The target is the WY domain-containing RxLR effector PexRD54 of Phytophthora, or a portion of it: MMKTVREYYHDISLVDMIVSAMKASSTEKIAKRMELELFRNWHAVSHKTPDDIFQILELDEAGSMLLASPLLDMWIRYLTAFNKQTPSEKTSIIGTFLKYYDESELSQMIITAKGNTNTEKLASNLEDALSLYKNS

The starting design is a 64-residue minibinder: NSSNYSSEEKEKIKAILRIMLDYAKNEGFKPDTKEYRELIQEFIDHFEKIGEEELKKKAEKFLQ

A model of the two together, with the target as the first chain:
Amino acid sequence: MMKTVREYYHDISLVDMIVSAMKASSTEKIAKRMELELFRNWHAVSHKTPDDIFQILELDEAGSMLLASPLLDMWIRYLTAFNKQTPSEKTSIIGTFLKYYDESELSQMIITAKGNTNTEKLASNLEDALSLYKNS
Amino acid sequence: NSSNYSSEEKEKIKAILRIMLDYAKNEGFKPDTKEYRELIQEFIDHFEKIGEEELKKKAEKFLQ
Repeated sequence: MMKTVREYYHDISLVDMIVSAMKASSTEKIAKRMELELFRNWHAVSHKTPDDIFQILELDEAGSMLLASPLLDMWIRYLTAFNKQTPSEKTSIIGTFLKYYDESELSQMIITAKGNTNTEKLASNLEDALSLYKNS
Repeated sequence: NSSNYSSEEKEKIKAILRIMLDYAKNEGFKPDTKEYRELIQEFIDHFEKIGEEELKKKAEKFLQ
């Protein structure tokens, strides 16, 4: 029990450090290498799915800040790598979001994010994906 | 070009690298893989570049 809590806490602390180190040109290379090794550990050792990582990164509790979170960028990179390595278990961004946020919440987040240059591209892609999901 | 970072910023970066190095060794990365050994070597090279002899020696021990 206590090991599980400590392991969870260590992962989020490491993730925050990696994100911070990616912002500095002097540490960006090392941070990218650490991220790849963390992804390999999550996939090959711990067998974590993108859904598991979404929760580990606390993105299921991000609320209105979901689309602006730097942890979302990391999660999308993991999901992309996971889908390439395990195409039979391919997971979509929007399908994962809809497990934790209802359609109305997501629509409002998308509208808000389209008004911000930092998130506009992601928001447009999600708008398209949500439309396709609703019509499938 | 002697320093693009303040002394405080350098200490924050050093602390981050120390935690990342310790995690690489102690928190579940596979130590016998080529990827792990290459990662530790990148830490060694970086610490040498920035003159962090103590952290460099620590990382070198992780390869032994």

The site is mostly helical. Target L14, M17, I18, I30 and M34 form a nonpolar surface, bordered by the polar H10, S26 and T27 and the charged K29, R33, E37 and R40. The binder covers it with two helices and their connecting loop. All structures and binding effects described here are predicted by computation, and none is measured. Each variant carries one binder mutation, made in the current lead and compared with it.

## Variant 1: N26→R

The predicted affinity conferred by N26→R trails that of the starting design. Binder N26, late in helix 1, has no steady contact with the target. With arginine there, the complex cannot be modelled with confidence, so the contacts offer no explanation. Asparagine stays.

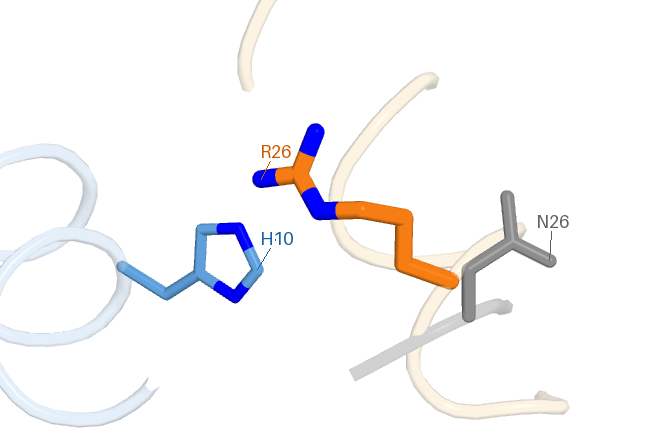
N26→R near target H10, with the old side chain gray, the new one orange and the target residue blue. Only one of the repeated predictions is pictured each time, with dashes for its possible hydrogen bonds; only those that persist from model to model count as bonds in the text.

## Variant 2: I19→G

Consider I19→G. Relative to the current lead, computed affinity is raised. In helix 1, isoleucine rests against target M17, which glycine hardly reaches. Binder M20 gains target I18, and binder H46 moves from target S26 to T27, while binder L17 and F29 lose target I30 and L38, respectively. Removing the branched side chain may let the helix settle differently. G19 is carried forward.

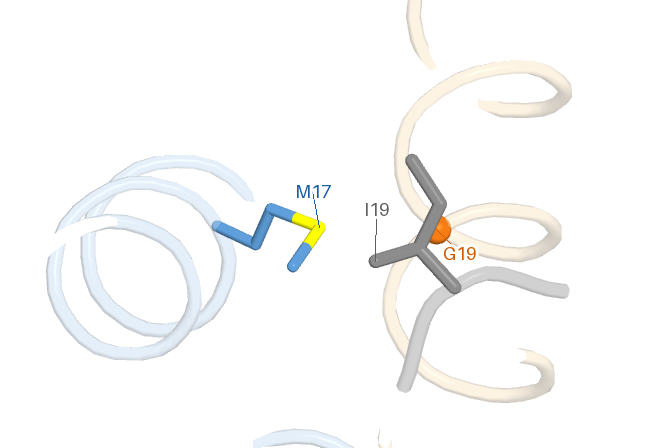
I19→G beside target M17.

## Variant 3: A24→L

Variant A24→L shows a predicted gain in affinity. Both side chains reach from helix 1 to target M34, but leucine probably fills the space beside this flexible, nonpolar residue more fully. Binder L17 regains target I30, and binder Y36 and L39 engage target E37, although binder F43 and H46 lose target M34 and T27, respectively. L24 joins the current lead.

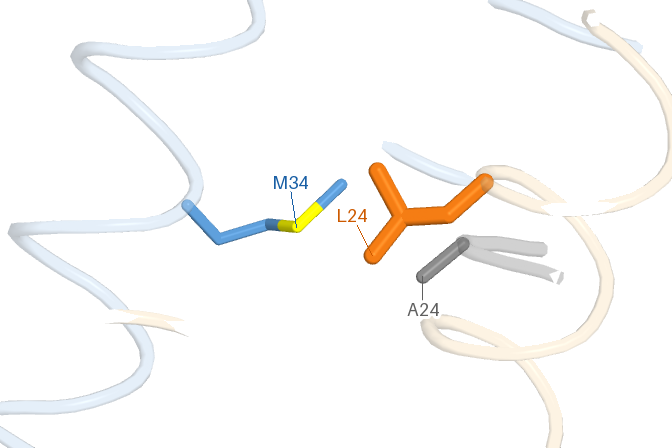
A24→L beside target M34.

## Variant 4: L39→I

The computed verdict on L39→I is greatly reduced binding. Leucine in helix 2 lies across target R33, M34 and E37, whereas isoleucine keeps only R33. The backbone hydrogen bond from binder Y36 to target E37 also disappears. Because the two side chains are isomers, shape is the likely cause: isoleucine branches closer to the backbone and places less bulk at its tip. L39 stays.

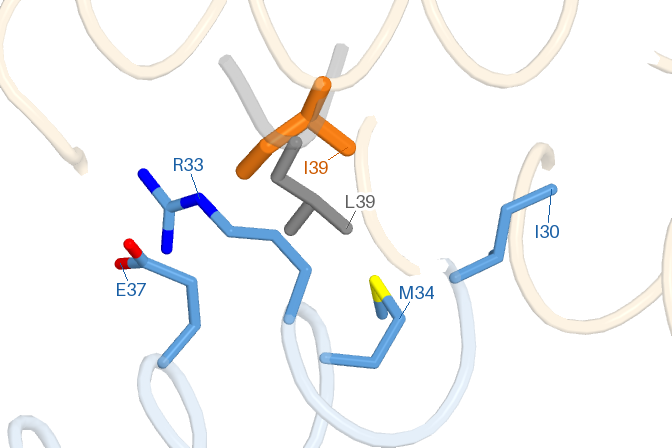
L39→I among target I30, R33, M34 and E37.

## Variant 5: F43→L

With F43→L, the binder is expected to grip the target worse. This helix 2 position meets target I30 with either side chain. The changes appear in helix 1, where binder M20 loses target M17 and I18, binder I13 replaces L17 against target T27, and binder Y5 reaches target S26. In this background, the ring may help position the neighbouring helix. F43 is retained.

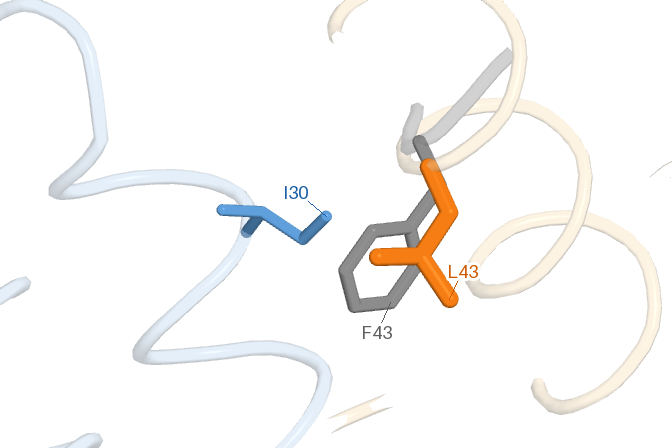
F43→L beside target I30.

## Variant 6: M20→A

It would seem that M20→A leaves predicted affinity far lower. Methionine extends from helix 1 across target M17, I18 and M34. Alanine touches only M34, and the binder adopts a different pose. This suggests that the long, pliable side chain anchors the binder on the nonpolar surface. The current lead keeps M20.

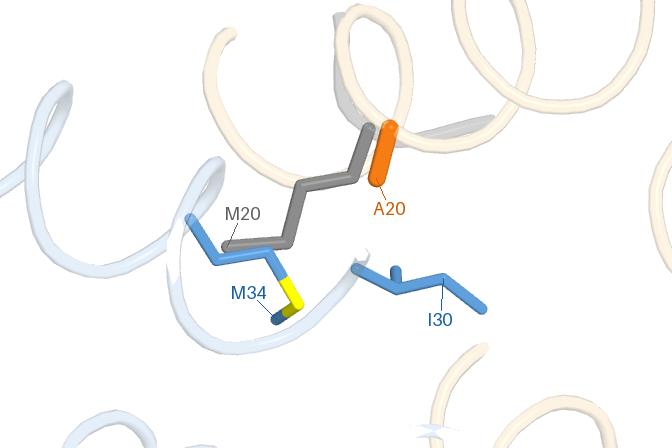
M20→A near target I30 and M34, with the old binder laid onto the new pose.

## Variant 7: Y36→R

The modelled affinity conferred by Y36→R exceeds that of the current lead. Tyrosine, early in helix 2, leans on target E37 and forms a backbone hydrogen bond to it. Arginine instead makes a salt bridge with E37, an attraction that apparently outweighs its closeness to the positive target R40. Binder F43 also recovers target M34, while binder L39 loses target E37. R36 is carried forward with G19 and L24.

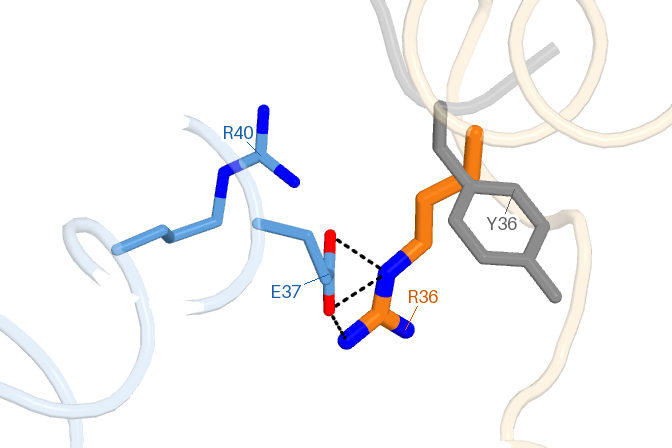
Y36→R beside target E37 and R40.

## Variant 8: K34→E

Consider K34→E. Predicted affinity is neither appreciably raised nor lowered. Neither residue at this helix 2 position holds a steady target contact, which may explain why charge reversal is tolerated. Elsewhere, binder E27 trades its hydrogen bond to target H10 for one to N41, with no evident net benefit. The binder keeps K34.

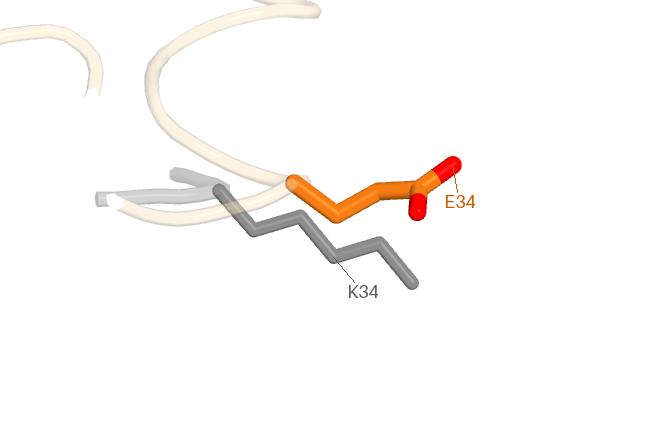
K34→E, with no target residue close enough to be drawn.

## Variant 9: G19→R

Variant G19→R shows essentially no change in computed affinity. Where glycine only grazes target M17, arginine lies against L14 and M17 and hydrogen bonds to target S13 and the H10 backbone. Losses may offset these gains, since binder M20 leaves target M17 and binder E27 loses its hydrogen bond to target H10. A long side chain evidently fits, so isoleucine's drawback is more plausibly shape than size. G19 stays.

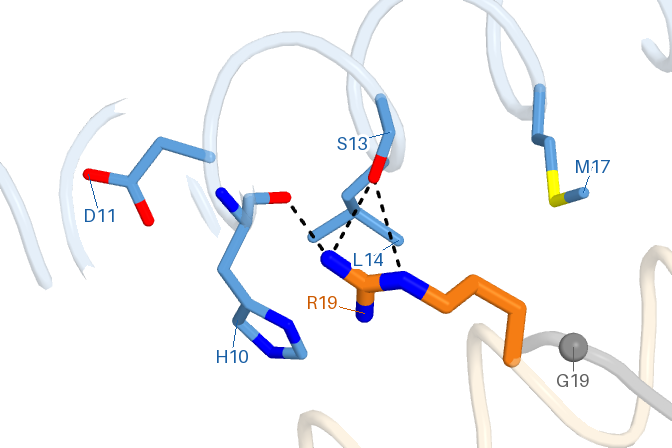
G19→R among target H10, D11, S13, L14 and M17.

## Variant 10: F43→L

The predicted verdict on F43→L, now in a binder carrying R36, is roughly unchanged binding. Leucine keeps target I30 but loses M34, and binder M20 gains target I30 while losing M17. The same mutation is unfavorable in variant 5, so its effect appears to depend on the background, though the contacts do not show why. F43 remains.

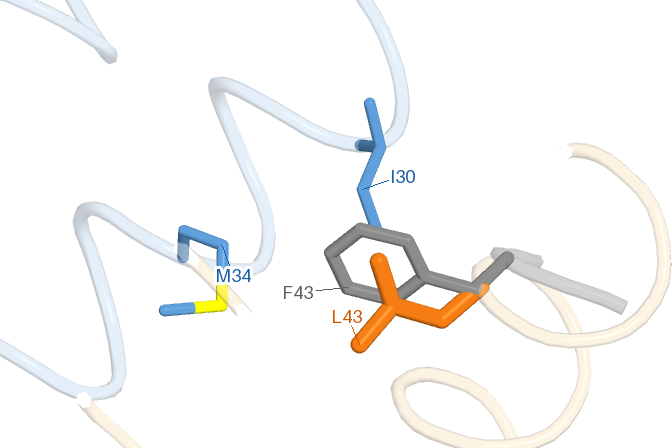
F43→L beside target I30 and M34.

## Variant 11: L24→Y

With L24→Y, the binder is predicted to grip the target much worse. Tyrosine still meets target M34, but binder F43 loses that residue and binder I16 loses target M17. Since leucine outperforms both alanine and tyrosine, the space probably suits a medium aliphatic group better than a rigid ring with a polar tip. L24 is retained.

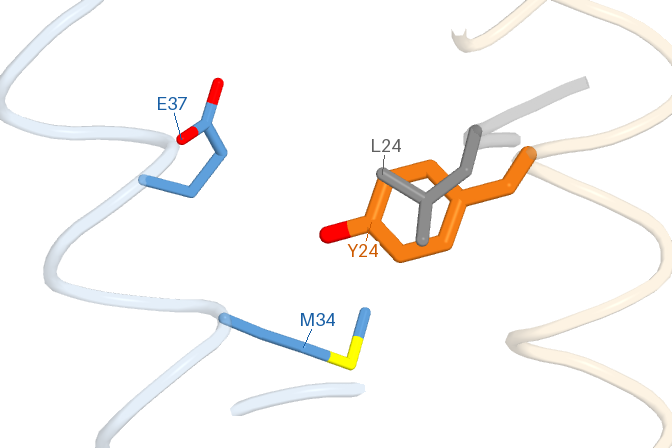
L24→Y near target M34 and E37.

## Variant 12: E42→P

It would seem that E42→P leaves computed affinity much lower. Glutamate in helix 2 rests on target K29 and I30 and forms a salt bridge with K29. Proline retains only I30, and binder H46, one turn along, loses its own contact with that residue. Proline lacks the amide hydrogen needed for helical hydrogen bonding and probably distorts the helix. E42 stays.

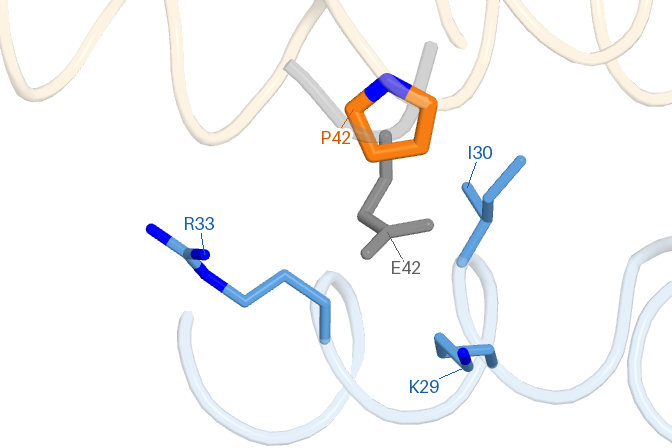
E42→P near target K29, I30 and R33.

## Variant 13: Y23→K

The predicted affinity conferred by Y23→K about equals that of the current lead. Tyrosine in helix 1 touches target H10 and L14, and lysine keeps only L14. Its methylene chain may supply enough nonpolar surface to stand in for the ring. The mutation is not adopted.

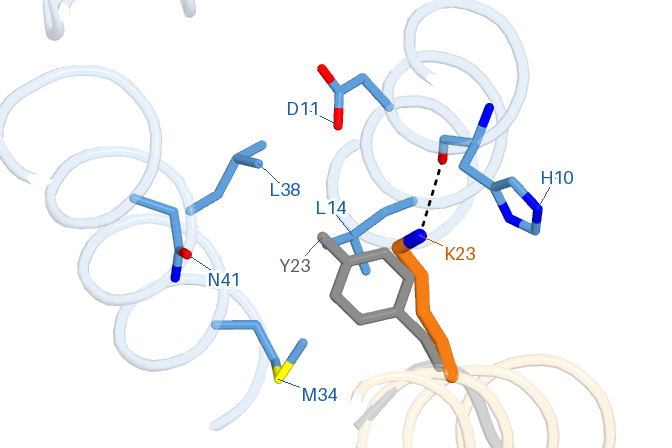
Y23→K with nearby target residues, including H10, D11 and L14.

## Variant 14: R36→L

Consider R36→L. Relative to the current lead, modelled affinity is lowered. Leucine touches target E37 but cannot form arginine's salt bridge, and relief from the like charge of target R40 does not seem to compensate. With tyrosine and leucine both trailing arginine, charge pairing is the likely advantage here. R36 is kept.

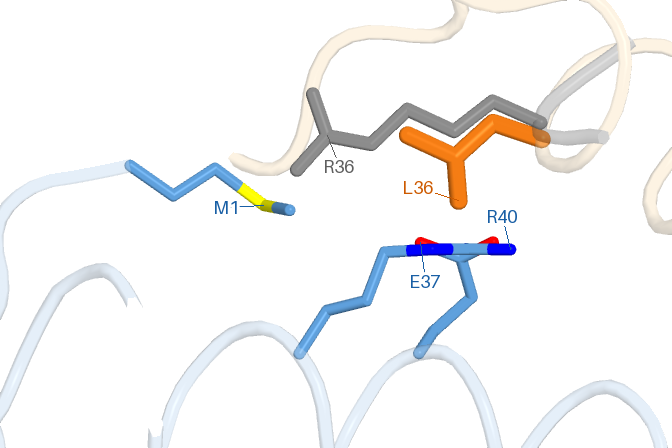
R36→L near target M1, E37 and R40.

## Variant 15: E38→Q

Variant E38→Q shows little or no change in predicted affinity. Glutamate in helix 2 forms a salt bridge with target R33, while glutamine lies against the same arginine and hydrogen bonds to it. A neutral polar partner thus appears sufficient. The current lead retains E38.

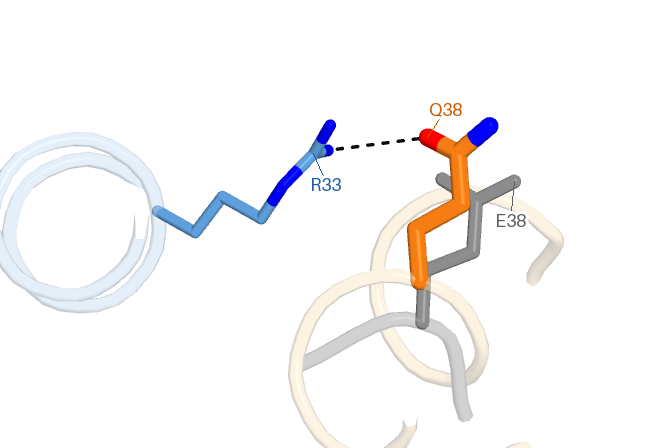
E38→Q beside target R33.

## Variant 16: L17→F

The computed verdict on L17→F is essentially unchanged binding. Both side chains reach from helix 1 to target T27 and I30. Binder I13 gains target T27, while binder H46 loses target S26 and I30 and binder E27 loses its hydrogen bond to target H10. The ring seems to be accommodated without net advantage, and L17 stays.

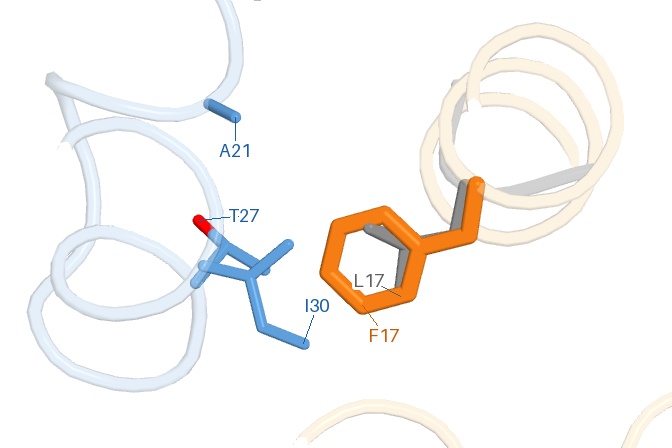
L17→F among target A21, T27 and I30.

## Variant 17: E42→V

With E42→V, the binder is expected to grip the target about the same. Valine preserves the packing against target K29 and I30 but gives up the salt bridge. That charge pair therefore seems dispensable, and proline's penalty more likely reflects backbone distortion or lost packing. E42 remains.

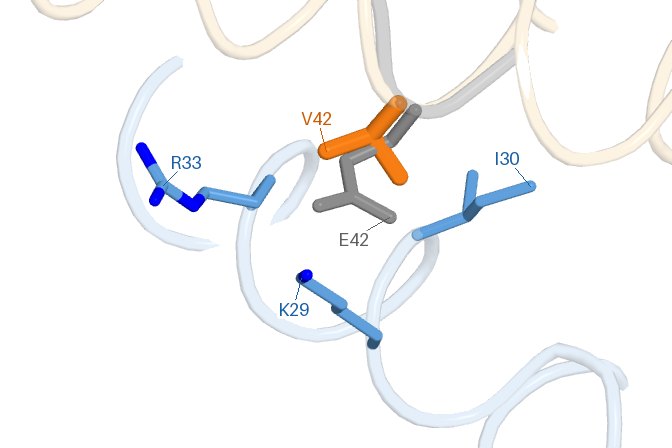
E42→V near target K29, I30 and R33.

## Variant 18: F29→R

It would seem that F29→R leaves predicted affinity far lower. Phenylalanine in the connecting loop lies against target E37, which arginine scarcely reaches despite its complementary charge. Binder E27 also loses its hydrogen bond to target H10. The ring may brace the loop in a way that a flexible, charged chain cannot. F29 is retained.

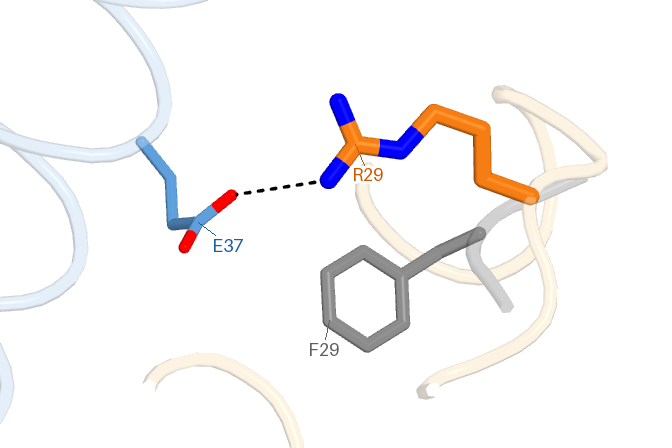
F29→R beside target E37.

## The resulting design

The best design overall is variant 7, which carries I19→G/A24→L/Y36→R and is predicted to bind far better than the starting design: NSSNYSSEEKEKIKAILRGMLDYLKNEGFKPDTKERRELIQEFIDHFEKIGEEELKKKAEKFLQ

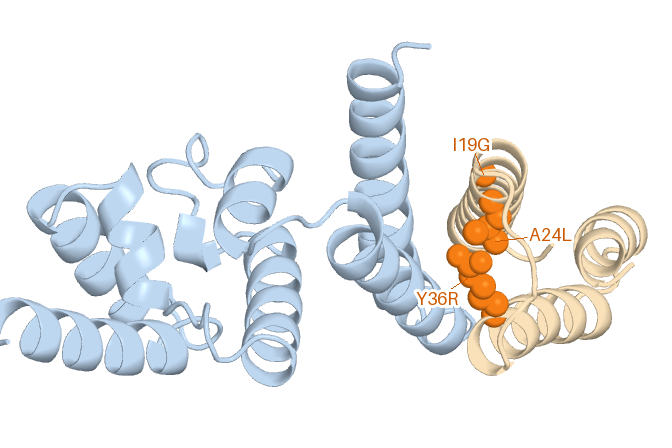
The whole final complex, with the target pale blue, the binder pale orange and the side chains changed by I19→G/A24→L/Y36→R as orange spheres.

Against this target, the predictions favor a closely fitted nonpolar core over target M17, I18, I30 and M34. On the binder, this means a long, flexible methionine at 20 and leucines at 24 and 39, with phenylalanine at loop position 29 alongside. Phenylalanine is the safer choice at 43, and glycine or arginine is preferred to isoleucine at 19.

At the rim, they favor arginine at binder position 36, paired with target E37. Other binder positions are more permissive, individually accepting phenylalanine at 17, lysine at 23, glutamate at 34, glutamine at 38 or valine at 42. The largest predicted penalties, and so the mutations most worth avoiding, are alanine at 20, tyrosine at 24, arginine at 29, isoleucine at 39 and proline at 42.